Minibinder design against methionyl-tRNA formyltransferase

The target is a methionyl-tRNA formyltransferase from an FCB group bacterium, the enzyme that formylates the methionine on initiator tRNA. The binder is a helical protein of 63 residues.

Target sequence: MRLVFMGTPDFSIPSLKKLIQSRHQIVGVVTAFDKPKGRGRKLAESPVKRFALEHNLKVLTPEKLKNEDFIKALKELSPDLIVVVAFRILPEVVFSLPRLGTINLHASLLPRYRGAAPINWALMNGETKTGLTTFYIRKKVDTGDMILRRETEIYPEENFGELHDRMAQQGADVLLETVDLIERGEVKTLKQDDTQATPAPKITPEHCRIDWSRKATQIKNQIRGLAPSPGAFTFFRGKILKIYRAHIIGDVSFTGDLGQVTESDEKESLWVKTGSGILSLLEVQPEGKRRMSIEEFVRGYRVQPEEKLG

Starting binder: DEDELFEELIELYKEFLSEENLEKFEELYEENPDMRKEIVFLYKFFDGDLEKVYDYFLDEIFR

Backbone model:
């Protein structure tokens, strides 16, 4: 089949690679336009643009998806199917263009975790399973008829980066299977039950701030769901402290305020009082410094037992 | 300082943005006290990466 692929971030790359290696023909790739990098004069290409050009694919980078020149270029490519992985909300004039429609790969078991950040929110909410869903795009975001769903486990200590990378690979297989089903005319769809939908909104810095009045389990899930990027954070001595890894200490308490720290009996460790339970910090990043072990942090900053994280 | 960081962002992107988008960015900064306070935090949060600071504002303000 003649395919147009739409995607921007690294998550999209395994799917694009899988389709390049398939019998399907990628007639065009749509991705984000280039952006200036730092104070330099060189433009930064999206991961998808860089990968597509390395494979000699035609690339389109429309600023506006309703732009007449973009729509004309898309029609001239004559796609049988548009395949979307981590891209913008498409207007109807775009997603209705191919004769076989437009499909999306979503990193959740729809209708759960509709939105921009399904992997982060599955982790932060303490899920033990998630998955990949392919579905037909409709006007209402993430509500179209489902084609395939593939469940996967979330490992107890897995963070966002690890789960993201693993799901990107698994998603590529689910996507190719979906495209092959569409080509053979063997698609059986399942309508989403909107009453079971849950949200996965875009992650903001406010979502990344640790609230020490929460349970240690909830804070650990937040830390996992935001590592390694953008990073869960707190304030220490008025400066940002990112926390990348922690574990829960059972059957121990100490008297103090929420967010108050102490060194444990185990040298060069840092325990933090939460609303319920104790977190032992393992890996942090002080403002303006590199990521470091808690042993390095405690030694370097001479943390005192009465201090509070906030 | 927030005004200094904002001027640096403007200088970094002024030749690559449309005049319309640059004017919107300047208006939001001038009219929004919270945006002025946020820019220093975002700079520190993104470890001095002005591109990520800009992308955050673009995503949250210019959608």
């Amino acid at each position: 089949m003649r395919l147009v692929f739409m995607g921007t971030p690294d998550f999209s790359i395994p799917s694009l690679k899988k389709l390049i290696q398939s019998r399907h023909q990628i007639v065009g790739v749509v991705t984000a336009f280039d952006k200036p990098k730092g104070r330099g004069r060189k433009l930064a290409e999206s991961p998808v643009k860089r990968f597509a050009l390395e494979h000699n694919l035609k690339v389109l980078t429309p600023e506006k998806l309703k732009n007449e020149d973009f729509i004309k270029a898309l029609k001239e490519l004559s796609p049988d199917l548009i395949v979307v992985v981590a891209f913008r909300i498409l207007p109807e004039v775009v997603f209705s263009l191919p004769r076989l429609g437009t499909i999306n790969l979503h990193a959740s078991l729809l209708p759960r975790y509709r939105g921009a950040a399904p992997i982060n929110w599955a982790l932060m909410n303490g899920e033990t399973k998630t998955g990949l869903t392919t579905f037909y795009i409709r006007k209402k975001v993430d509500t179209g008829d489902m084609i395939l769903r593939r469940e996967t486990e979330i490992y107890p200590e897995e963070n966002f980066g690890e789960l993201h990378d693993r799901m990107a690979q698994q998603g590529a297989d689910v996507l190719l299977e979906t495209v092959d089903l569409i080509e053979r005319g063997e698609v059986k769809t399942l309508k989403q039950d909107d009453t079971q939908a849950t949200p996965a909104p875009k992650i903001t810095p406010e979502h990344c701030r640790i609230d020490w009045s929460r349970k240690a389990t909830q804070i650990k899930n937040q830390i996992r769901g935001l590592a390694p990027s953008p990073g869960a954070f707190t304030f220490f001595r008025g400066k940002i402290l990112k926390i990348y890894r922690a574990h829960i200490i059972g059957d121990v308490s100490f008297t103090g305020d929420l967010g108050q720290v102490t060194e444990s009996d185990e040298k060069e460790s840092l325990w933090v009082k939460t609303g319920s339970g104790i977190l032992s910090l393992l890996e942090v990043q002080p403002e303006g410094k590199r990521r470091m072990s808690i042993e390095e942090f405690v030694r370097g900053y001479r943390v005192q037992p009465e201090e509070k994280l906030g | 300082d927030e005004d200094e960081l904002f001027e640096e962002l403007i200088e970094l992107y002024k030749e690559f943005l449309s005049e319309e988008n640059l004017e919107k960015f300047e208006e939001l900064y001038e009219e929004n006290p919270d945006m002025r306070k946020e820019i220093v935090f975002l700079y520190k949060f993104f470890d001095g990466d002005l591109e990520k600071v800009y992308d955050y504002f673009l995503d949250e303000i210019f959608r």

The site has two parts. One is a loop rich in lysine and arginine, running from target Lys35 through Pro36 to Arg41. The other is a surface formed by target Pro205, Cys208, Pro230, Phe233, Phe235 and Ile240, with the charged Lys202, Glu206, Lys242 and Glu287 around it. At the start, binder helix 1 faces the loop, helix 3 lies on the second surface, and helix 4 reaches both.

All structures and effects described here come from a prediction model, and real binding may differ. Each trial mutates the best design so far, called the parent, and is compared with it.

1. Phe16Tyr and Glu38Lys. Binder Phe16, in helix 1, rests against target Pro36 and Leu43, while Glu38, in helix 3, has no stable partner on the target. Binding rises sharply, per the model, and this variant becomes the parent. Tyr16 keeps Pro36 and now lies against target Phe33 and Lys35, and Lys38 forms a salt bridge with target Glu206. Binder Phe46 also gains contact with target Pro205, though binder Asp55 loses its salt bridge to Lys35. A better-seated ring and a charge that complements Glu206 may both help, but their shares cannot be separated.

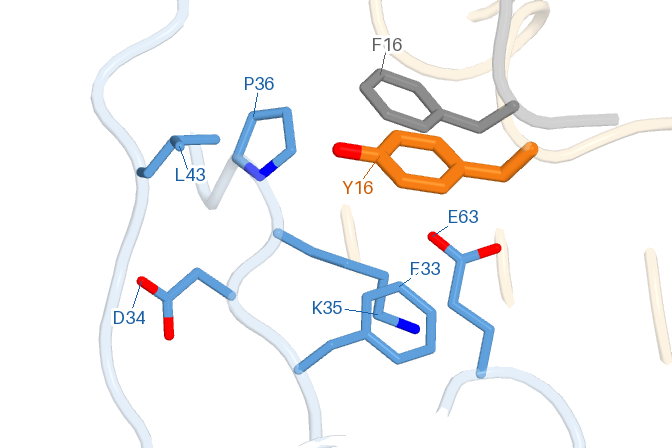
Phe16Tyr near target Phe33, Lys35, Pro36 and Leu43, with the old binder overlaid on the new pose, the old side chain gray, the new one orange and target residues blue. The close-ups each come from a single predicted structure, whose polar contacts are dashed; the description keeps to bonds found in a majority of the models.

2. Phe46Tyr and Leu50Ile. Binder Phe46, in helix 3, sits on target Pro205. Leu50, in helix 4, leans on target Arg39 and makes a backbone hydrogen bond with target Lys37. After these mutations the binder is predicted to bind more loosely, so the parent stays. Tyr46 only grazes Pro205, and Ile50 shifts to target Arg41 without the backbone bond. Binder Glu8 and Tyr13 lose interactions with the loop too. Isoleucine branches close to the backbone and may fit this loop less well, although Tyr46 could also contribute.

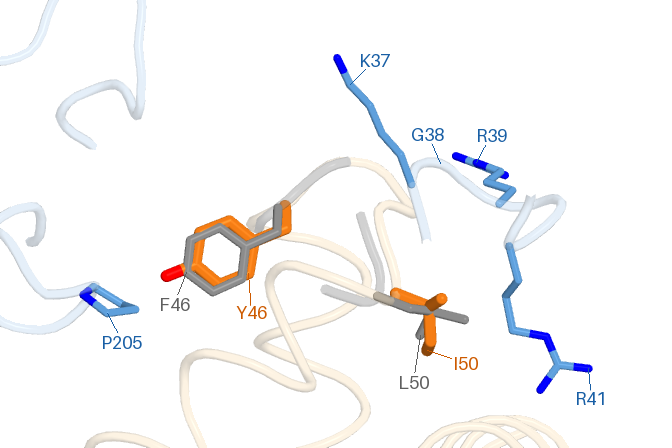
Leu50Ile and Phe46Tyr with target Lys37, Gly38, Arg39, Arg41 and Pro205.

3. Leu17Ile and Arg36Leu. Neither binder Leu17, in a loop, nor Arg36, in helix 3, touches the target consistently. Predicted binding worsens greatly, and the parent is kept. The new side chains also stay clear of the target, yet binder Glu8 loses target Arg39 and Tyr13 loses its hydrogen bond to the backbone of target Pro36. Contacts at the mutated positions do not explain this; an effect on the binder's own fold is possible.

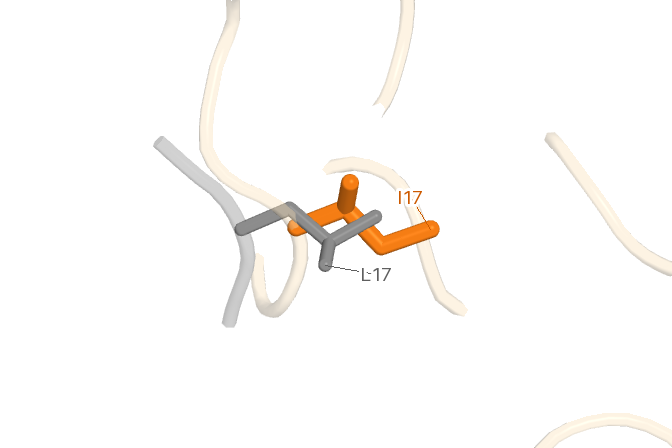
Leu17Ile, with no target residue near enough to be drawn.

4. Glu2Asp, Leu12Glu, Leu50Ile and Lys52Asn. In binder helix 1, Glu2 has no lasting target contact and Leu12 lies against target Pro36 and Arg41. In helix 4, Leu50 holds target Lys37 and Arg39, and Lys52 brushes target Ser229. Modelled binding with this set weakens, and it is dropped. Glu12 hydrogen-bonds to the backbone of target Gly40, Ile50 moves to Pro36, and Asp2 and Asn52 have no steady partner. Binder Asp55 regains target Lys35, but Asp49 loses its salt bridge to Lys37. The new polar contacts may not make up for the leucines' former grip on the loop.

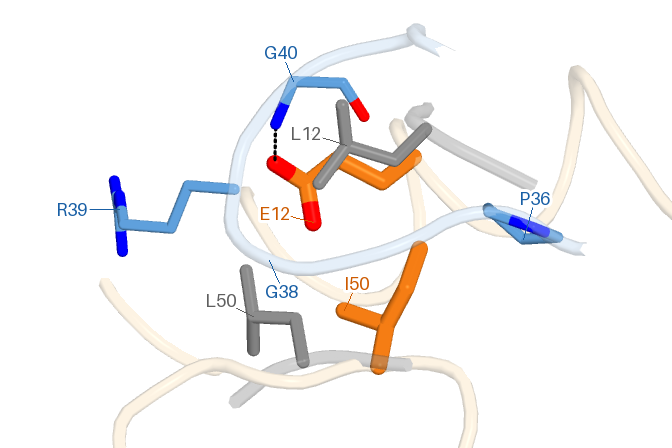
Leu12Glu and Leu50Ile near target Pro36, Gly38, Arg39 and Gly40, with the old binder overlaid on the new pose.

5. Leu12Glu and Leu50Ile. Here only the two loop-facing leucines change, giving up the side chains that meet target Pro36, Arg41 and Arg39. The predicted call is worse, and the parent stands. Glu12 forms a salt bridge with Arg41 but leaves Pro36, while Ile50 has no stable contact. This pair alone is enough to lower predicted binding, which suggests that matching the loop's charge does not replace a close fit to it.

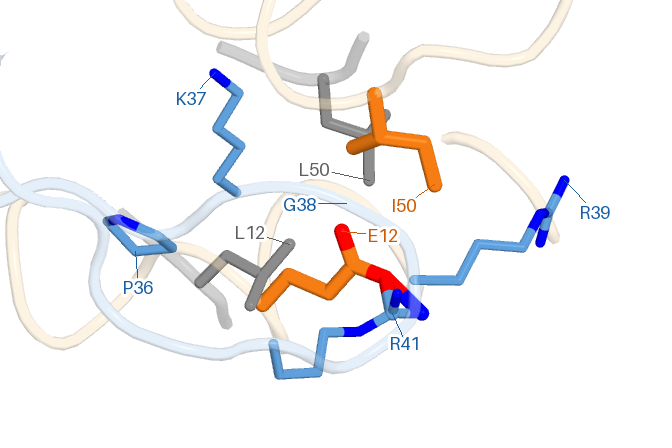
Leu12Glu and Leu50Ile beside target Pro36 to Arg39 and Arg41.

6. Leu42Val and Leu50Ile. Binder Leu42, in helix 3, covers target Pro205, and Leu50 sits at target Lys37 and Arg39. The variant's affinity is estimated to be lower than the parent's, so it is set aside. The shorter Val42 no longer reaches Pro205, and Ile50 just skims target Gly38. Binder Tyr43 gains a hydrogen bond to Arg39, but Tyr13 comes off target Pro36. Every Ile50 variant lacks the backbone bond to Lys37, a plausible shared cause, though this mutation is never tested alone.

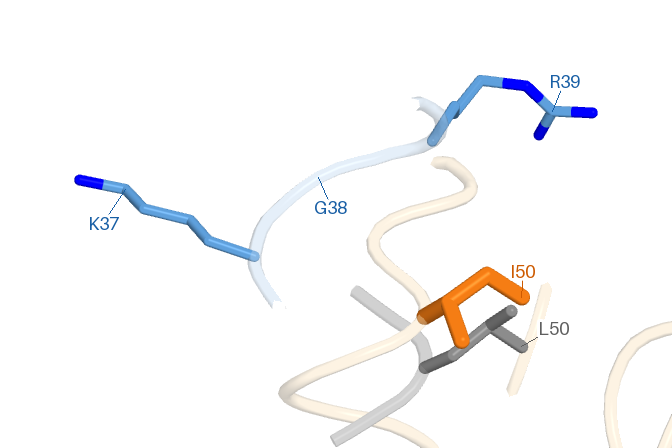
Leu50Ile beside target Lys37, Gly38 and Arg39.

7. Lys38Tyr and Lys44Met. These helix 3 lysines of the binder form salt bridges with target Glu206 and Glu287, respectively. Binding drops steeply, per the model, and the parent remains. Tyr38 hydrogen-bonds to Glu206 and Met44 still lies against Glu287, so the partners are retained while the charge pairing is gone. This acidic rim probably prefers positive side chains, although helix 1 also loses contacts with the target loop.

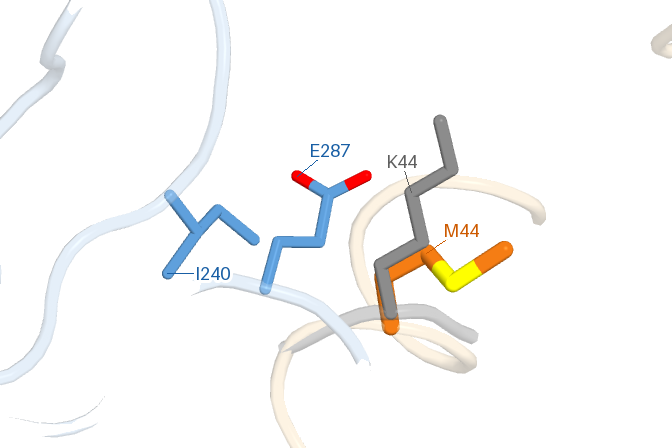
Lys44Met with target Ile240 and Glu287.

8. Glu11Asp, Tyr16Ile, Phe45Arg and Phe46Val. Binder Glu11 lightly touches target Arg41, Tyr16 lies along target Phe33, Lys35 and Pro36, and Phe46 meets target Pro205. Phe45, in helix 3, nestles among target Pro205, Cys208, Pro230, Phe233 and Lys242, with a backbone hydrogen bond to Lys242. After these mutations the binder is expected to bind far more loosely, and none is kept. The model cannot place it reliably, so new contacts are unknown. Aromatic rings vanish from both parts of the site, and arginine is presumably ill suited to a mostly nonpolar pocket beside a lysine.

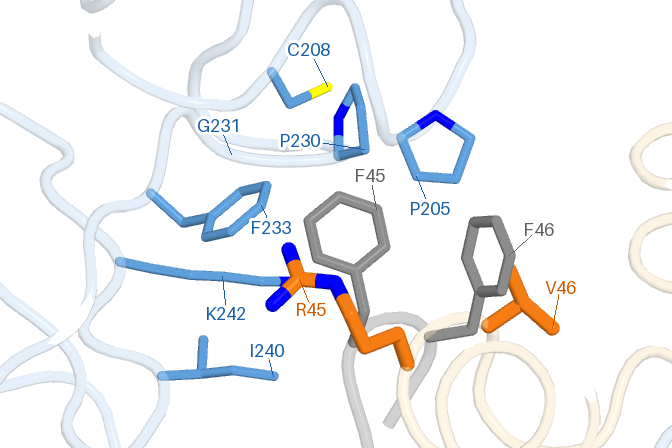
Phe45Arg and Phe46Val among target Pro205, Cys208, Pro230, Phe233 and Lys242, with the variant overlaid on the parent's pose.

9. Leu5Ile and Tyr16His. In binder helix 1, Leu5 grazes target Arg39, and Tyr16 spans target Phe33, Lys35 and Pro36. Computed binding worsens by a wide margin, leaving the parent in place. Ile5 has no steady contact, and His16 touches target Pro36 and Leu43, as the original phenylalanine does. Farther off, binder Phe46 leaves target Pro205 and Asp47 loses its salt bridge to target Lys242. The smaller ring may seat the whole binder less well, but Leu5Ile cannot be excluded.

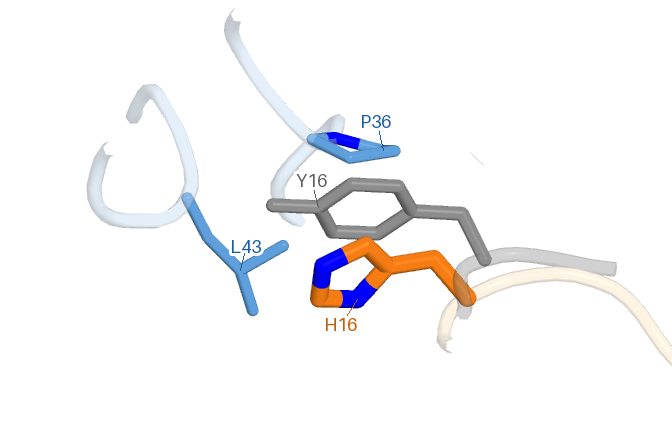
Tyr16His with target Pro36 and Leu43, the old binder overlaid on the new pose.

10. Tyr16Arg and Phe41Thr. Binder Tyr16 rests on the target loop around Pro36, and Phe41, in helix 3, covers target Phe233, Phe235 and Ile240. Predicted binding with this pair falls heavily, and the parent is unchanged. No dependable pose emerges. Threonine is probably too small and polar for that hydrophobic patch, and arginine brings positive charge to an already basic loop; either could be responsible.

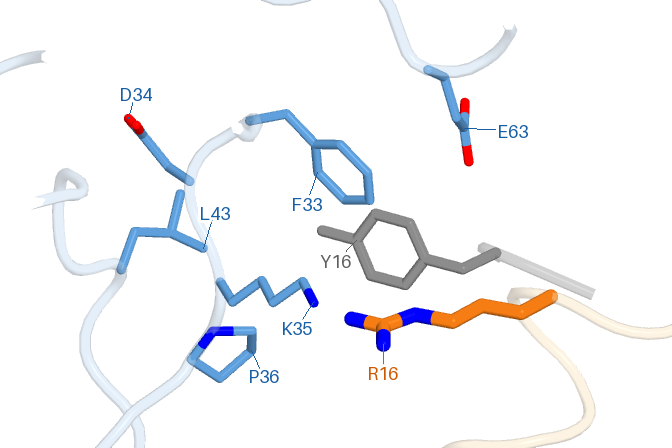
Tyr16Arg near target Phe33, Asp34, Lys35, Pro36, Leu43 and Glu63.

11. Leu42Ile and Phe45Thr. Binder Leu42 and Phe45 both touch target Pro205, and Phe45 also fills the pocket by target Pro230 and Phe233. The model's call is far worse, so neither mutation carries forward. The binder's position becomes uncertain. Threonine would leave much of the pocket empty, and both replacements branch next to the backbone, which tends to destabilize a helix.

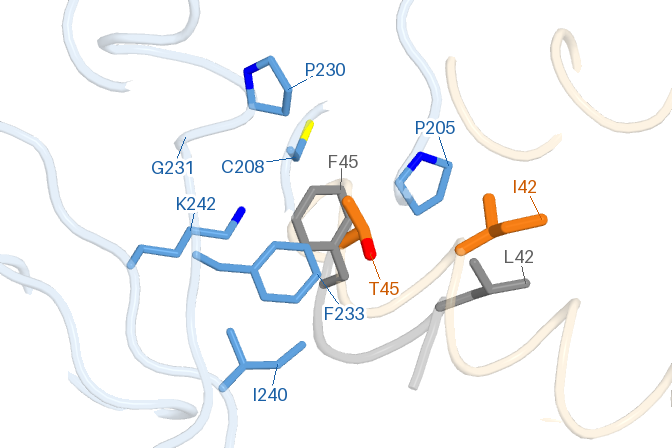
Phe45Thr and Leu42Ile with target Pro205, Cys208, Pro230, Phe233 and Lys242.

12. Glu11Asp, Tyr43Phe, Phe45Pro and Tyr56Arg. Binder Glu11 brushes target Arg41, Tyr43 leans on target Arg39, and Phe45 occupies its pocket. Tyr56, in helix 4, lies on target Pro205 and Glu206 and hydrogen-bonds to the latter. Affinity is estimated to be far below that of the parent, which is retained. Again there is no trustworthy pose. Proline removes the pocket-filling ring and probably distorts helix 3, though the other mutations may add to the loss.

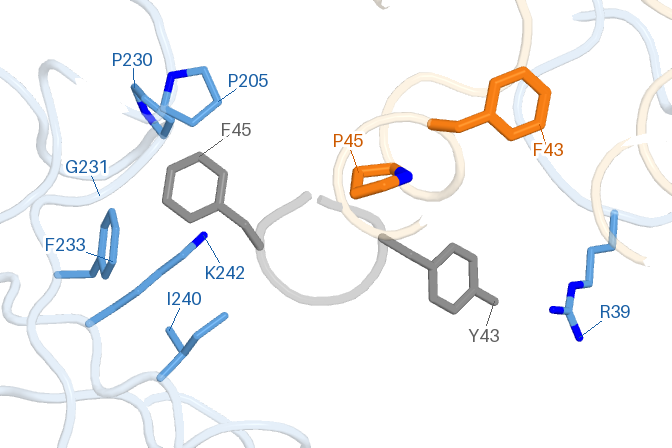
Phe45Pro and Tyr43Phe near target Arg39, Pro205, Pro230, Phe233 and Lys242, with the variant overlaid on the parent's pose.

13. Tyr16Arg, Leu42Gln, Phe45Arg and Leu50Met. Binder Tyr16 and Leu50 engage the target loop, while Leu42 and Phe45 meet target Pro205. Binding drops greatly, per the model, and the variant is discarded. Its placement is unresolved, plausibly because charged and polar groups now face surfaces suited to rings and aliphatic chains. Every variant lacking Phe45 ends this way, although each carries other mutations.

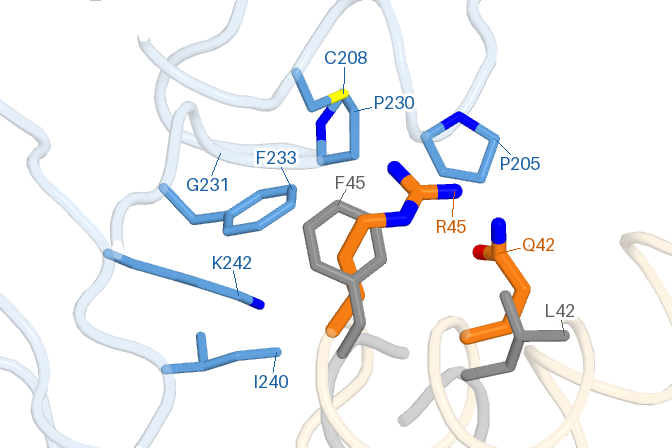
Phe45Arg and Leu42Gln with target Pro205, Cys208, Pro230, Phe233 and Lys242.

14. Tyr29Phe, Phe46Tyr, Asp47Glu and Lys52Asn. Binder Tyr29, in helix 2, has no consistent target contact, Phe46 sits on target Pro205, and Lys52 skims target Ser229. Asp47, in the loop after helix 3, forms a salt bridge with target Lys242. After these mutations the binder is predicted to bind more tightly, and all four are kept. Glu47 holds the salt bridge and adds a hydrogen bond to target Gln285, Tyr46 stays on Pro205, and Phe29 and Asn52 have no steady partner. Binder Glu15 gains a salt bridge to target Arg41, while Glu8 loses Arg39 and Leu12 loses Pro36. Glutamate's longer reach is a plausible benefit, but it is not isolated. Tyr46 and Asn52 also occur in trials 2 and 4, which adds to the suspicion on Ile50 there.

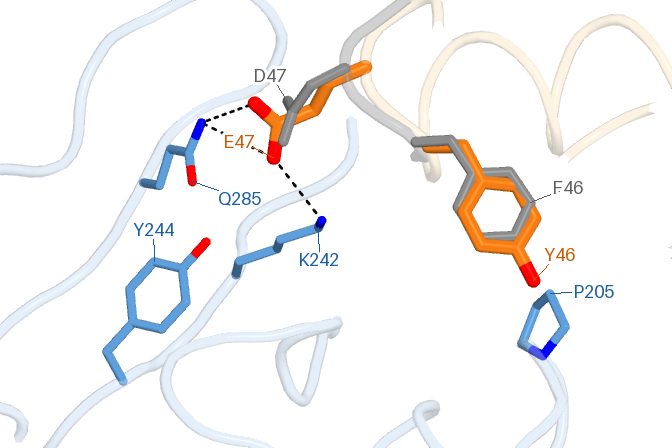
Asp47Glu and Phe46Tyr with target Pro205, Lys242, Tyr244 and Gln285.

The best design overall is that of trial 14, which carries Phe16Tyr, Tyr29Phe, Glu38Lys, Phe46Tyr, Asp47Glu and Lys52Asn. It is predicted to bind far better than the starting binder, and its interface is modelled with confidence.

Final binder: DEDELFEELIELYKEYLSEENLEKFEELFEENPDMRKKIVFLYKFYEGDLENVYDYFLDEIFR

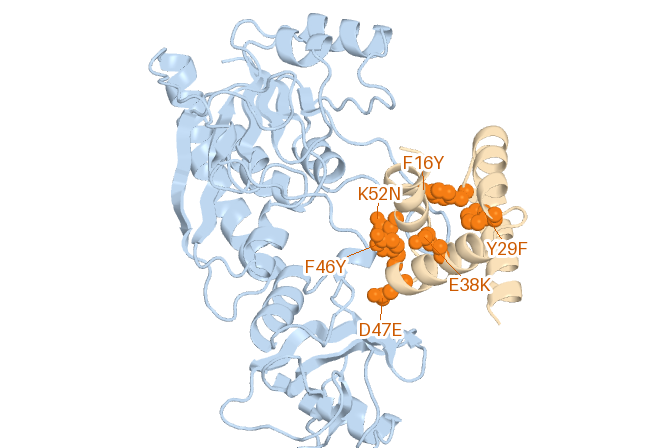
The whole final complex, with the target pale blue, the binder pale orange and side chains that differ from the start as orange spheres.

The predictions favor a hydrophobic center on binder helix 3: Phe45 in the pocket by target Pro230 and Phe233, and Phe41 over target Phe233, Phe235 and Ile240. Target Pro205 is covered by binder Leu42, an aromatic ring at 46, and Tyr56. Around this center they favor complementary charges, with binder Lys38 and Lys44 facing target Glu206 and Glu287, Glu47 reaching Lys242 and Gln285, and Asp59 facing Lys202. At the target's basic loop they favor binder Tyr16 on Pro36, supported by Glu15 at Arg41, Tyr43 at Arg39 and Glu51 at Lys35, with leucines left at 12 and 50.

With the caution that all mutations are tested in groups, the predictions argue against small, polar or charged residues at binder positions 41 and 45, replacing Tyr16 with histidine, isoleucine or arginine, neutralizing the rim lysines, and putting branched residues such as valine at 42 or isoleucine at 50. Even positions away from the interface, such as 17 and 36, cannot be assumed free to change.